Substitutions in a minibinder against a DUF2958 protein

The starting design was a 92-residue, three-helix minibinder whose first two helices lay against a largely loop-built surface of a DUF2958 domain-containing protein from Bacteroidales. All structures and outcomes described here were computed, and none was measured.

Target sequence: MTLLTKQIISKFEKHPIHSQDGKGMDAEVLVKYFNPCGSGTWLITEAEREGDDWCLFGYCHIHEWEWGYLMLSELASLRLPFGLTIERDIYTTKKYVRDFLPQDE

Starting binder sequence: NNYADKQAERREYLYKNLGRIMRFHDRLEKELNEKAAKELEDFTTEIIKEYMAKGRKLIESEEDVTEKDFNKAADEAMSEIEKEFKKLKAAQ

The two are predicted to dock like this:
Amino acid sequence: MTLLTKQIISKFEKHPIHSQDGKGMDAEVLVKYFNPCGSGTWLITEAEREGDDWCLFGYCHIHEWEWGYLMLSELASLRLPFGLTIERDIYTTKKYVRDFLPQDE
Amino acid sequence: NNYADKQAERREYLYKNLGRIMRFHDRLEKELNEKAAKELEDFTTEIIKEYMAKGRKLIESEEDVTEKDFNKAADEAMSEIEKEFKKLKAAQ
Repeated sequence: MTLLTKQIISKFEKHPIHSQDGKGMDAEVLVKYFNPCGSGTWLITEAEREGDDWCLFGYCHIHEWEWGYLMLSELASLRLPFGLTIERDIYTTKKYVRDFLPQDE
Repeated sequence: NNYADKQAERREYLYKNLGRIMRFHDRLEKELNEKAAKELEDFTTEIIKEYMAKGRKLIESEEDVTEKDFNKAADEAMSEIEKEFKKLKAAQ
């Protein structure tokens, strides 16, 4: 599964790093990436080109939810068991970071 | 809207059952030597590709698809893995 589309690139260009400072849980999620095999959810809220790559910023869950940076190529390079790779959530209608979290958070 | 919500729900069924298949494989793999375990993993990799392809068709289907359809596809996948396991176990 491809991690970028023209639509996602357009969103990234409109939301550079720091563009949603101060919004916290009200920040708009541009794309959700996830590990189909287990732990790993990345709610991307800001992005900026870095050479031929993208520096991503978002609210991410591996063991606990944290704000952080990662390179898109890091996600694209992950090799999961049984030939699986990181996937993009294409079916959600949720918009803000808070919408993706369990209801008591 | 309603169509997107239905596909999102079906996607959850897909990945829940993928977890079942992977855990089932892991239990069987522990009973094999390193060579047989590698062969089972290669086999399960192909089975999971088939399961995922079938599951994506179920997600996009216009028919009344339920969790039972995903459970059945996963049960069939695990049955194929178990058959291969028994063959590898007997041969090691």

At one end of the interface, binder residues Q7, A8, R11 and I59 gathered around target Y91. In the middle, binder Y15 lay against target F34 and P36 and hydrogen-bonded to target E87, while binder L18 met target P36 and L84. At the other end, target F82 was surrounded by the binder's M22 and H25 from helix 1 and E41, T44, T45 and I48 from helix 2. Each variant was made from the best design so far, called the incumbent.

Variant 1. R11Y/L18F altered helix 1. R11 had touched target F34, D89 and Y91, forming a salt bridge with D89 near the target's like-charged K32, and L18 had touched target P36 and L84. The predicted consequence was worse binding. Y11 kept the packing without the salt bridge, and F18 also reached target C37. One or both rings may have fitted poorly, but their effects could not be separated.

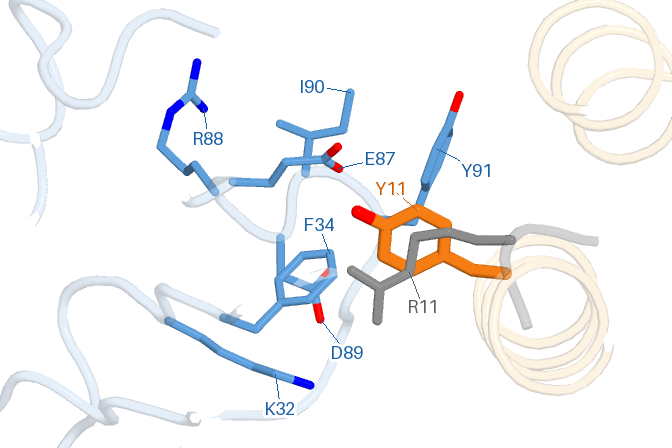
Binder R11Y, with the old side chain gray and the new one orange, beside target residues in blue, including K32, F34, D89 and Y91. These views use one predicted model apiece and draw its polar contacts as dashes; the text goes by what most predictions agree on, which may be fewer bonds.

Variant 2. A4P/A8P came near the start of helix 1, where A4 had grazed target Y91 and T93 and A8 had rested on Y91. The pair was expected to raise affinity, and this variant became the incumbent. P4 made no lasting contact and P8 only brushed target Y91, but binder E60 now packed against that ring. Since proline restricts the backbone and lacks an amide hydrogen, the helix end may have been favorably reshaped.

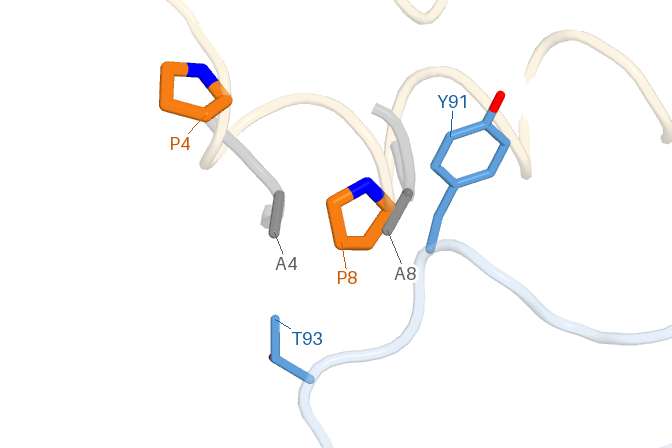
Binder A4P/A8P beside target Y91 and T93.

Variant 3. G19R/K57A replaced residues in helices 1 and 2 that had no stable contact with the target. Judged against the incumbent, it conferred essentially no change in predicted binding and was not kept. R19 reached target C37 and binder M22 gained target P81, while A57 stayed out of contact. A larger interface was thus not necessarily a better one.

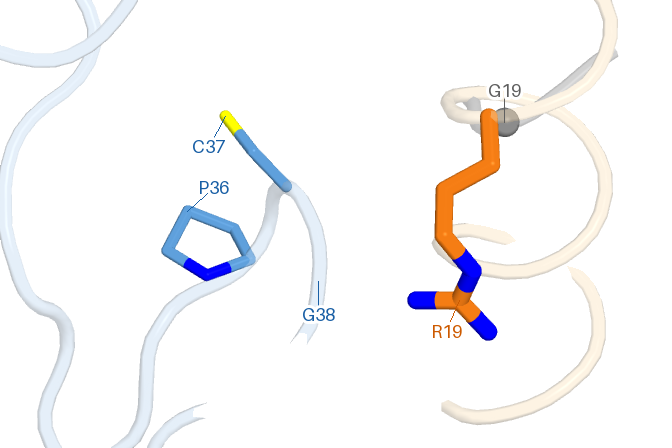
Binder G19R beside target P36, C37 and G38.

Variant 4. I59V/E60W changed two helix 2 residues that lay against target Y91, with E60 also hydrogen-bonded to it. With these substitutions introduced, computed affinity fell sharply. W60 retained both kinds of contact, but V59 lost its hold, and binder R11 no longer packed against target F34 and D89. A shorter side chain beside a much bulkier one may have shifted this end of the interface.

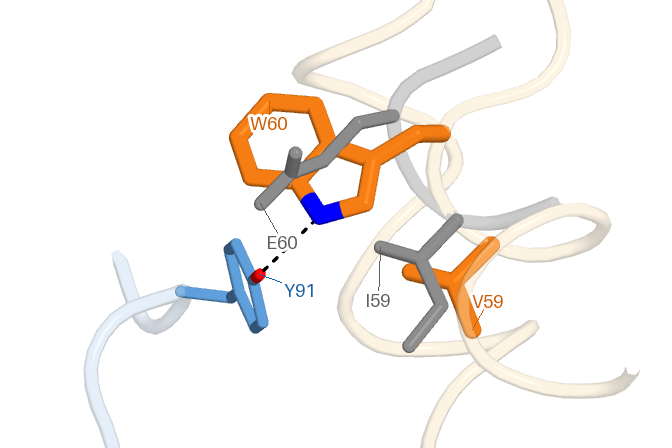
Binder I59V/E60W next to target Y91.

Variant 5. L18I/T45Q was tried where L18 had met target P36 and L84, and T45 target F82. Binding dropped steeply, according to the model. Q45 still touched target F82 and binder M22 gained target P81, but I18 only skimmed target P36, C37 and L84. Isoleucine branches closer to the backbone than leucine and perhaps filled the space less well, although Q45 may also have contributed.

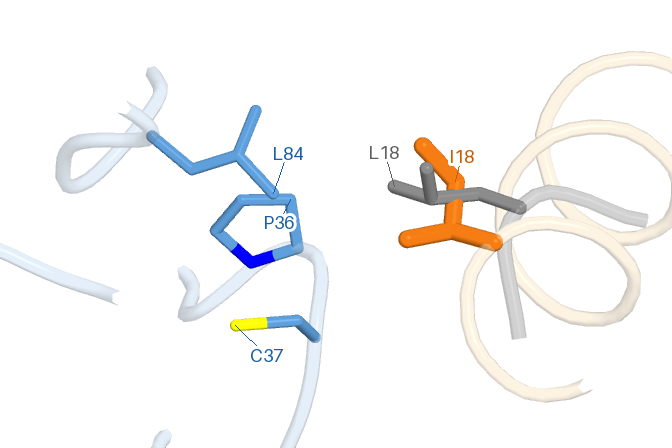
Binder L18I with target P36, C37 and L84.

Variant 6. G19R/A53K placed positive charges at two positions, in helices 1 and 2, that had not engaged the target. Predicted binding held, and the incumbent stayed. R19 lay against target C37 and hydrogen-bonded to the backbone of target P36, binder M22 reached target P81, and K53 found no partner. The contacts did not explain why no gain followed.

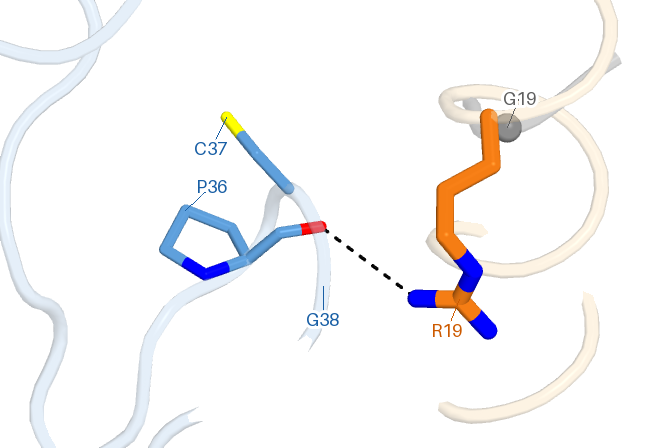
Binder G19R near target P36, C37 and G38.

Variant 7. M22Q/H25I/I48V changed three residues around target F82; M22 had also touched target C37, and I48 target L84. The combination was expected to lower affinity greatly. All three new residues met target F82, but the contacts to C37 and L84 vanished, and binder E41 and T44 lost the ring. A more polar residue at 22 and a smaller one at 48 plausibly loosened this hydrophobic cluster, though no substitution was tested alone.

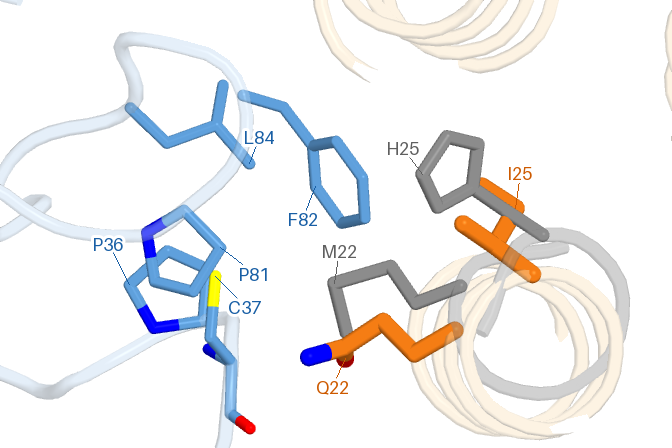
Binder M22Q/H25I with target residues including C37, F82 and L84.

Variant 8. L14M/G19R/K83A replaced two residues in helix 1 and one in helix 3, none in persistent contact with the target. Judged against the incumbent, it conferred improved predicted binding, and all three substitutions were carried forward. R19 met target C37 and binder M22 gained target P81, while M14 and A83 remained off the interface. The same contacts had brought no gain in variants 3 and 6, so L14M or K83A may have helped indirectly, perhaps together with R19.

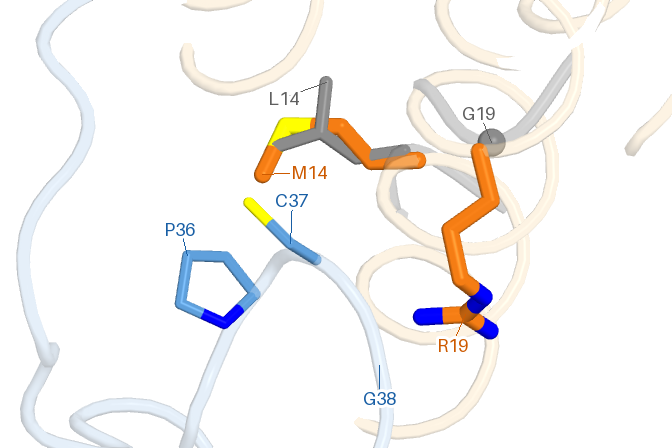
Binder L14M/G19R with target P36, C37 and G38.

Variant 9. Y15L/R19Y/T44Q replaced Y15, which had engaged target F34, P36 and E87, along with R19 on target C37 and T44 on target F82. With these introduced, predicted affinity fell a long way. The binder could not be placed reliably, so its new contacts were unknown. Losing the ring and hydroxyl of Y15 was one plausible cause.

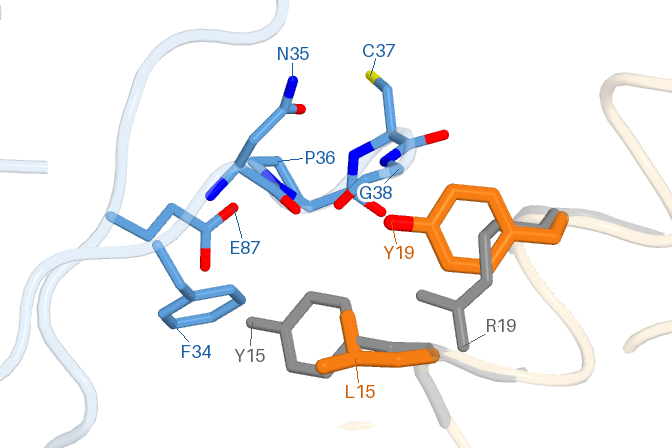
Binder Y15L/R19Y, laid onto the earlier design's pose, near target F34, P36, C37 and E87.

Variant 10. Q7L/M22I was tried in helix 1, where Q7 had touched target Y91 and M22 had spanned target C37, P81 and F82. Modelled binding held steady, and the incumbent was retained. L7 kept target Y91, and I22 kept target C37 and F82 but not P81. This suggested that the P81 contact was dispensable and that another hydrophobic residue could serve at 22.

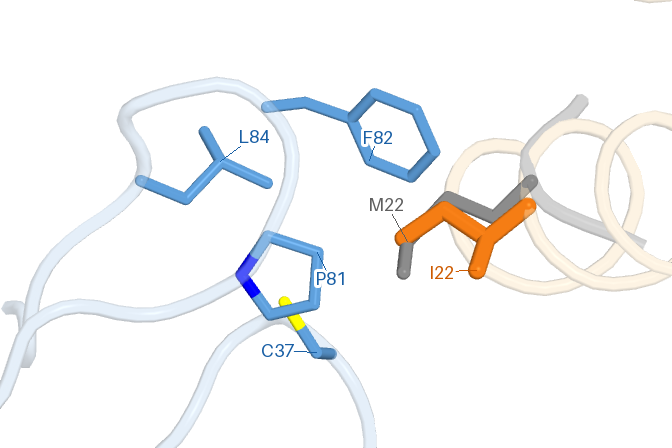
Binder M22I among target C37, P81, F82 and L84.

Variant 11. R19V/T45Y exchanged the arginine on target C37 and the threonine on target F82. The predicted consequence was much worse binding. V19 only grazed target P36 and C37, whereas Y45 touched target F82 and G83. The tyrosine may have crowded that loop, or the branched valine may have suited helix 1 poorly.

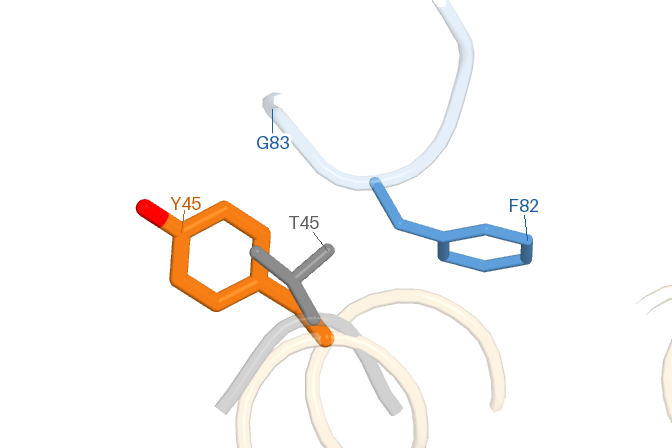
Binder T45Y beside target F82 and G83.

Variant 12. R19K/I59V made conservative changes to R19, which lay on target C37, and I59, which lay on target Y91. The pair was expected to lower affinity. K19 made only glancing contact with target P36, C37 and G38, while V59 still met target Y91. Positive charge alone may not have replaced arginine's broad guanidinium group, or valine may have covered the ring less fully.

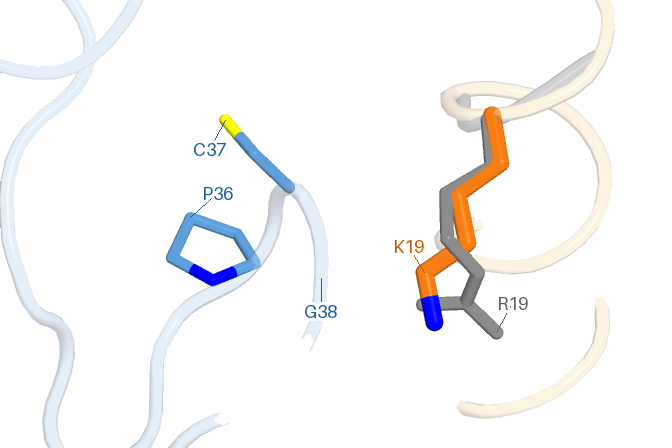
Binder R19K beside target P36, C37 and G38.

Variant 13. D26K/T44N/I59Q affected both ends of the site: D26 had brushed target F82, T44 had packed against it, and I59 had met target Y91. Judged against the incumbent, it conferred greatly diminished predicted binding. N44 and Q59 kept their partners, but K26 had none, and binder R11 and E60 lost their packing with target F34 and Y91, respectively. Polar amides were possibly poor partners for the target's aromatic rings.

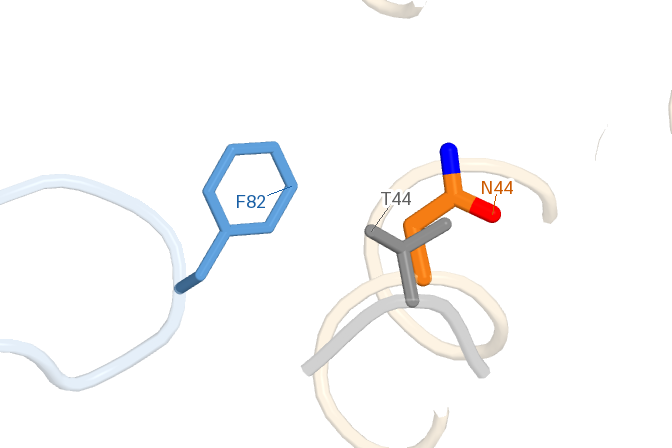
Binder T44N next to target F82.

Variant 14. R19N/R56L removed two arginines, the first resting on target C37 and the second, in helix 2, just reaching target Y91. With both substitutions introduced, computed affinity fell. L56 remained marginal. N19 hydrogen-bonded to the backbone of target P36 but no longer packed against C37, while binder L18 lost target P36 and binder M22 lost target P81. The short side chain may have made its bond at the expense of neighboring packing.

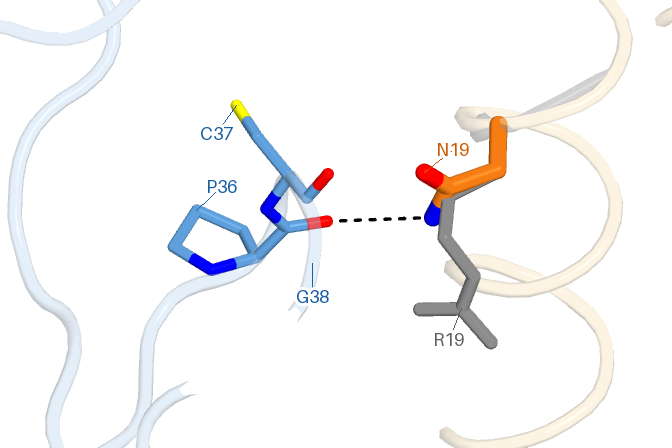
Binder R19N with target P36, C37 and G38.

Variant 15. Y15E/I48L was tried where Y15 had covered target F34 and P36 and bonded to E87, and I48 had touched target F82. Binding dropped markedly in the model. L48 kept its partner, but E15 retained only target F34, and binder R11 switched its salt bridge from target D89 to E87. The likeliest cause was the exchange of an aromatic hydrogen-bond donor for a negative charge near target E87, though I48L could not be excluded.

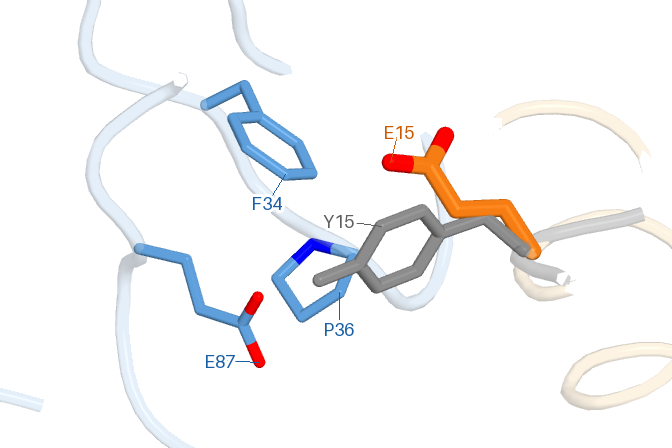
Binder Y15E with target F34, P36 and E87.

Variant 16. R11A/E80A shortened two charged residues. R11 had touched target F34 and Y91 and formed a salt bridge with target D89 near K32; E80, in helix 3, had no regular target contact. Predicted binding improved, and this variant became the incumbent. A11 touched only target Y91, A80 stayed clear, and binder R19 gained a hydrogen bond to the backbone of target P36. Relief of repulsion from target K32, or alanine's preference for helices at either position, may have outweighed the lost salt bridge.

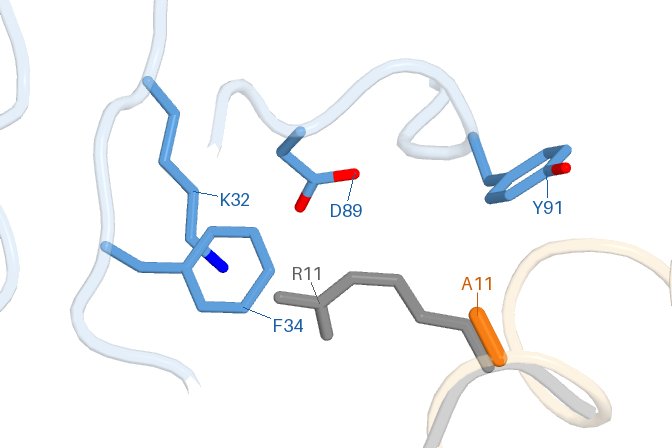
Binder R11A among target K32, F34, D89 and Y91.

Variant 17. R56E/E60K reversed two charges in helix 2, where R56 had skimmed target Y91 and E60 had packed against it and formed a hydrogen bond. The swap was expected to leave affinity intact and was not adopted. Both new residues touched target Y91 only lightly, suggesting that the E60 interaction was either minor or compensated.

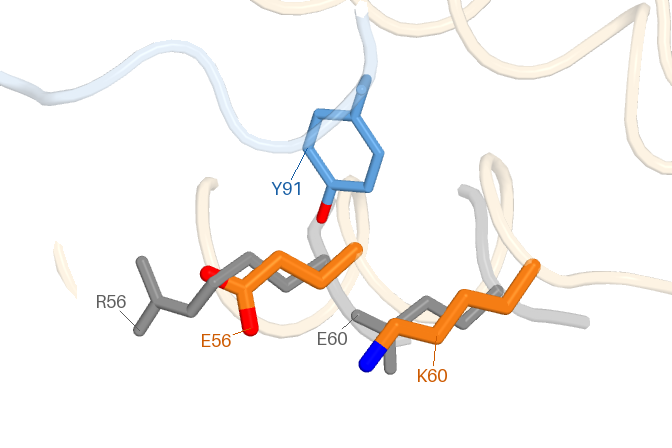
Binder R56E/E60K near target Y91.

Variant 18. Q7F/P8S/E60D changed three neighbors of target Y91: Q7 had rested on it, P8 had grazed it and target T93, and E60 had supplied packing and a hydrogen bond. Judged against the incumbent, it conferred diminished predicted binding. All three new residues scarcely reached the ring. Since the E60 contacts had been lost without penalty in variant 17, the changes in helix 1, or the combined loosening, may have mattered more.

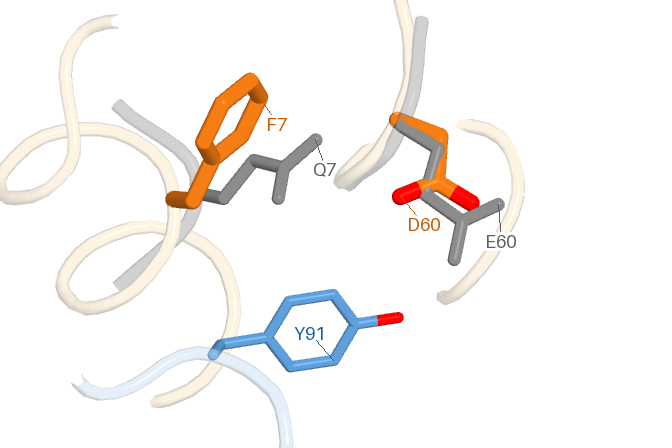
Binder Q7F/E60D beside target Y91.

The best design overall was variant 16, which carried A4P/A8P/R11A/L14M/G19R/E80A/K83A. It was predicted to bind far better than the starting design, and its interface was modelled with confidence.

Final binder sequence: NNYPDKQPERAEYMYKNLRRIMRFHDRLEKELNEKAAKELEDFTTEIIKEYMAKGRKLIESEEDVTEKDFNKAADEAMSAIEAEFKKLKAAQ

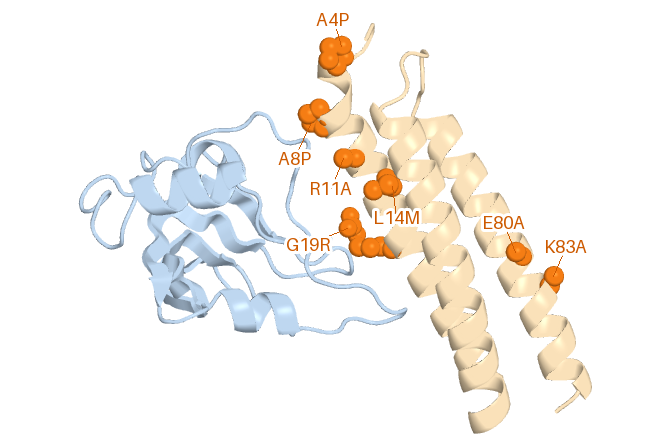
The final complex, with the target pale blue, the binder pale orange and the side chains that differ from the start as orange spheres.

The predictions favored a binder that covered three neighboring patches, although the grouped substitutions left each residue's role an inference. At the center, they favored tyrosine at 15 against target F34, P36 and E87, and leucine at 18 against target P36 and L84. Arginine at 19 suited target C37 and the P36 backbone; adding it did not always help, but every variant that replaced it fared worse. Around target F82, the preferred binder had methionine or isoleucine at 22, compact threonines at 44 and 45 and isoleucine at 48, alongside H25 and E41. Around target Y91, it had isoleucine at 59, alanine at 11 and prolines at 4 and 8, with some latitude at 7 and 60.

The predictions disfavored variants that removed the ring at 15, reshaped the leucine at 18, put polar amides at 22, 44, 45 or 59, enlarged 45 or shortened 59. Overall, they favored close packing around the target's aromatic and nonpolar loop residues over any particular salt bridge or added contact.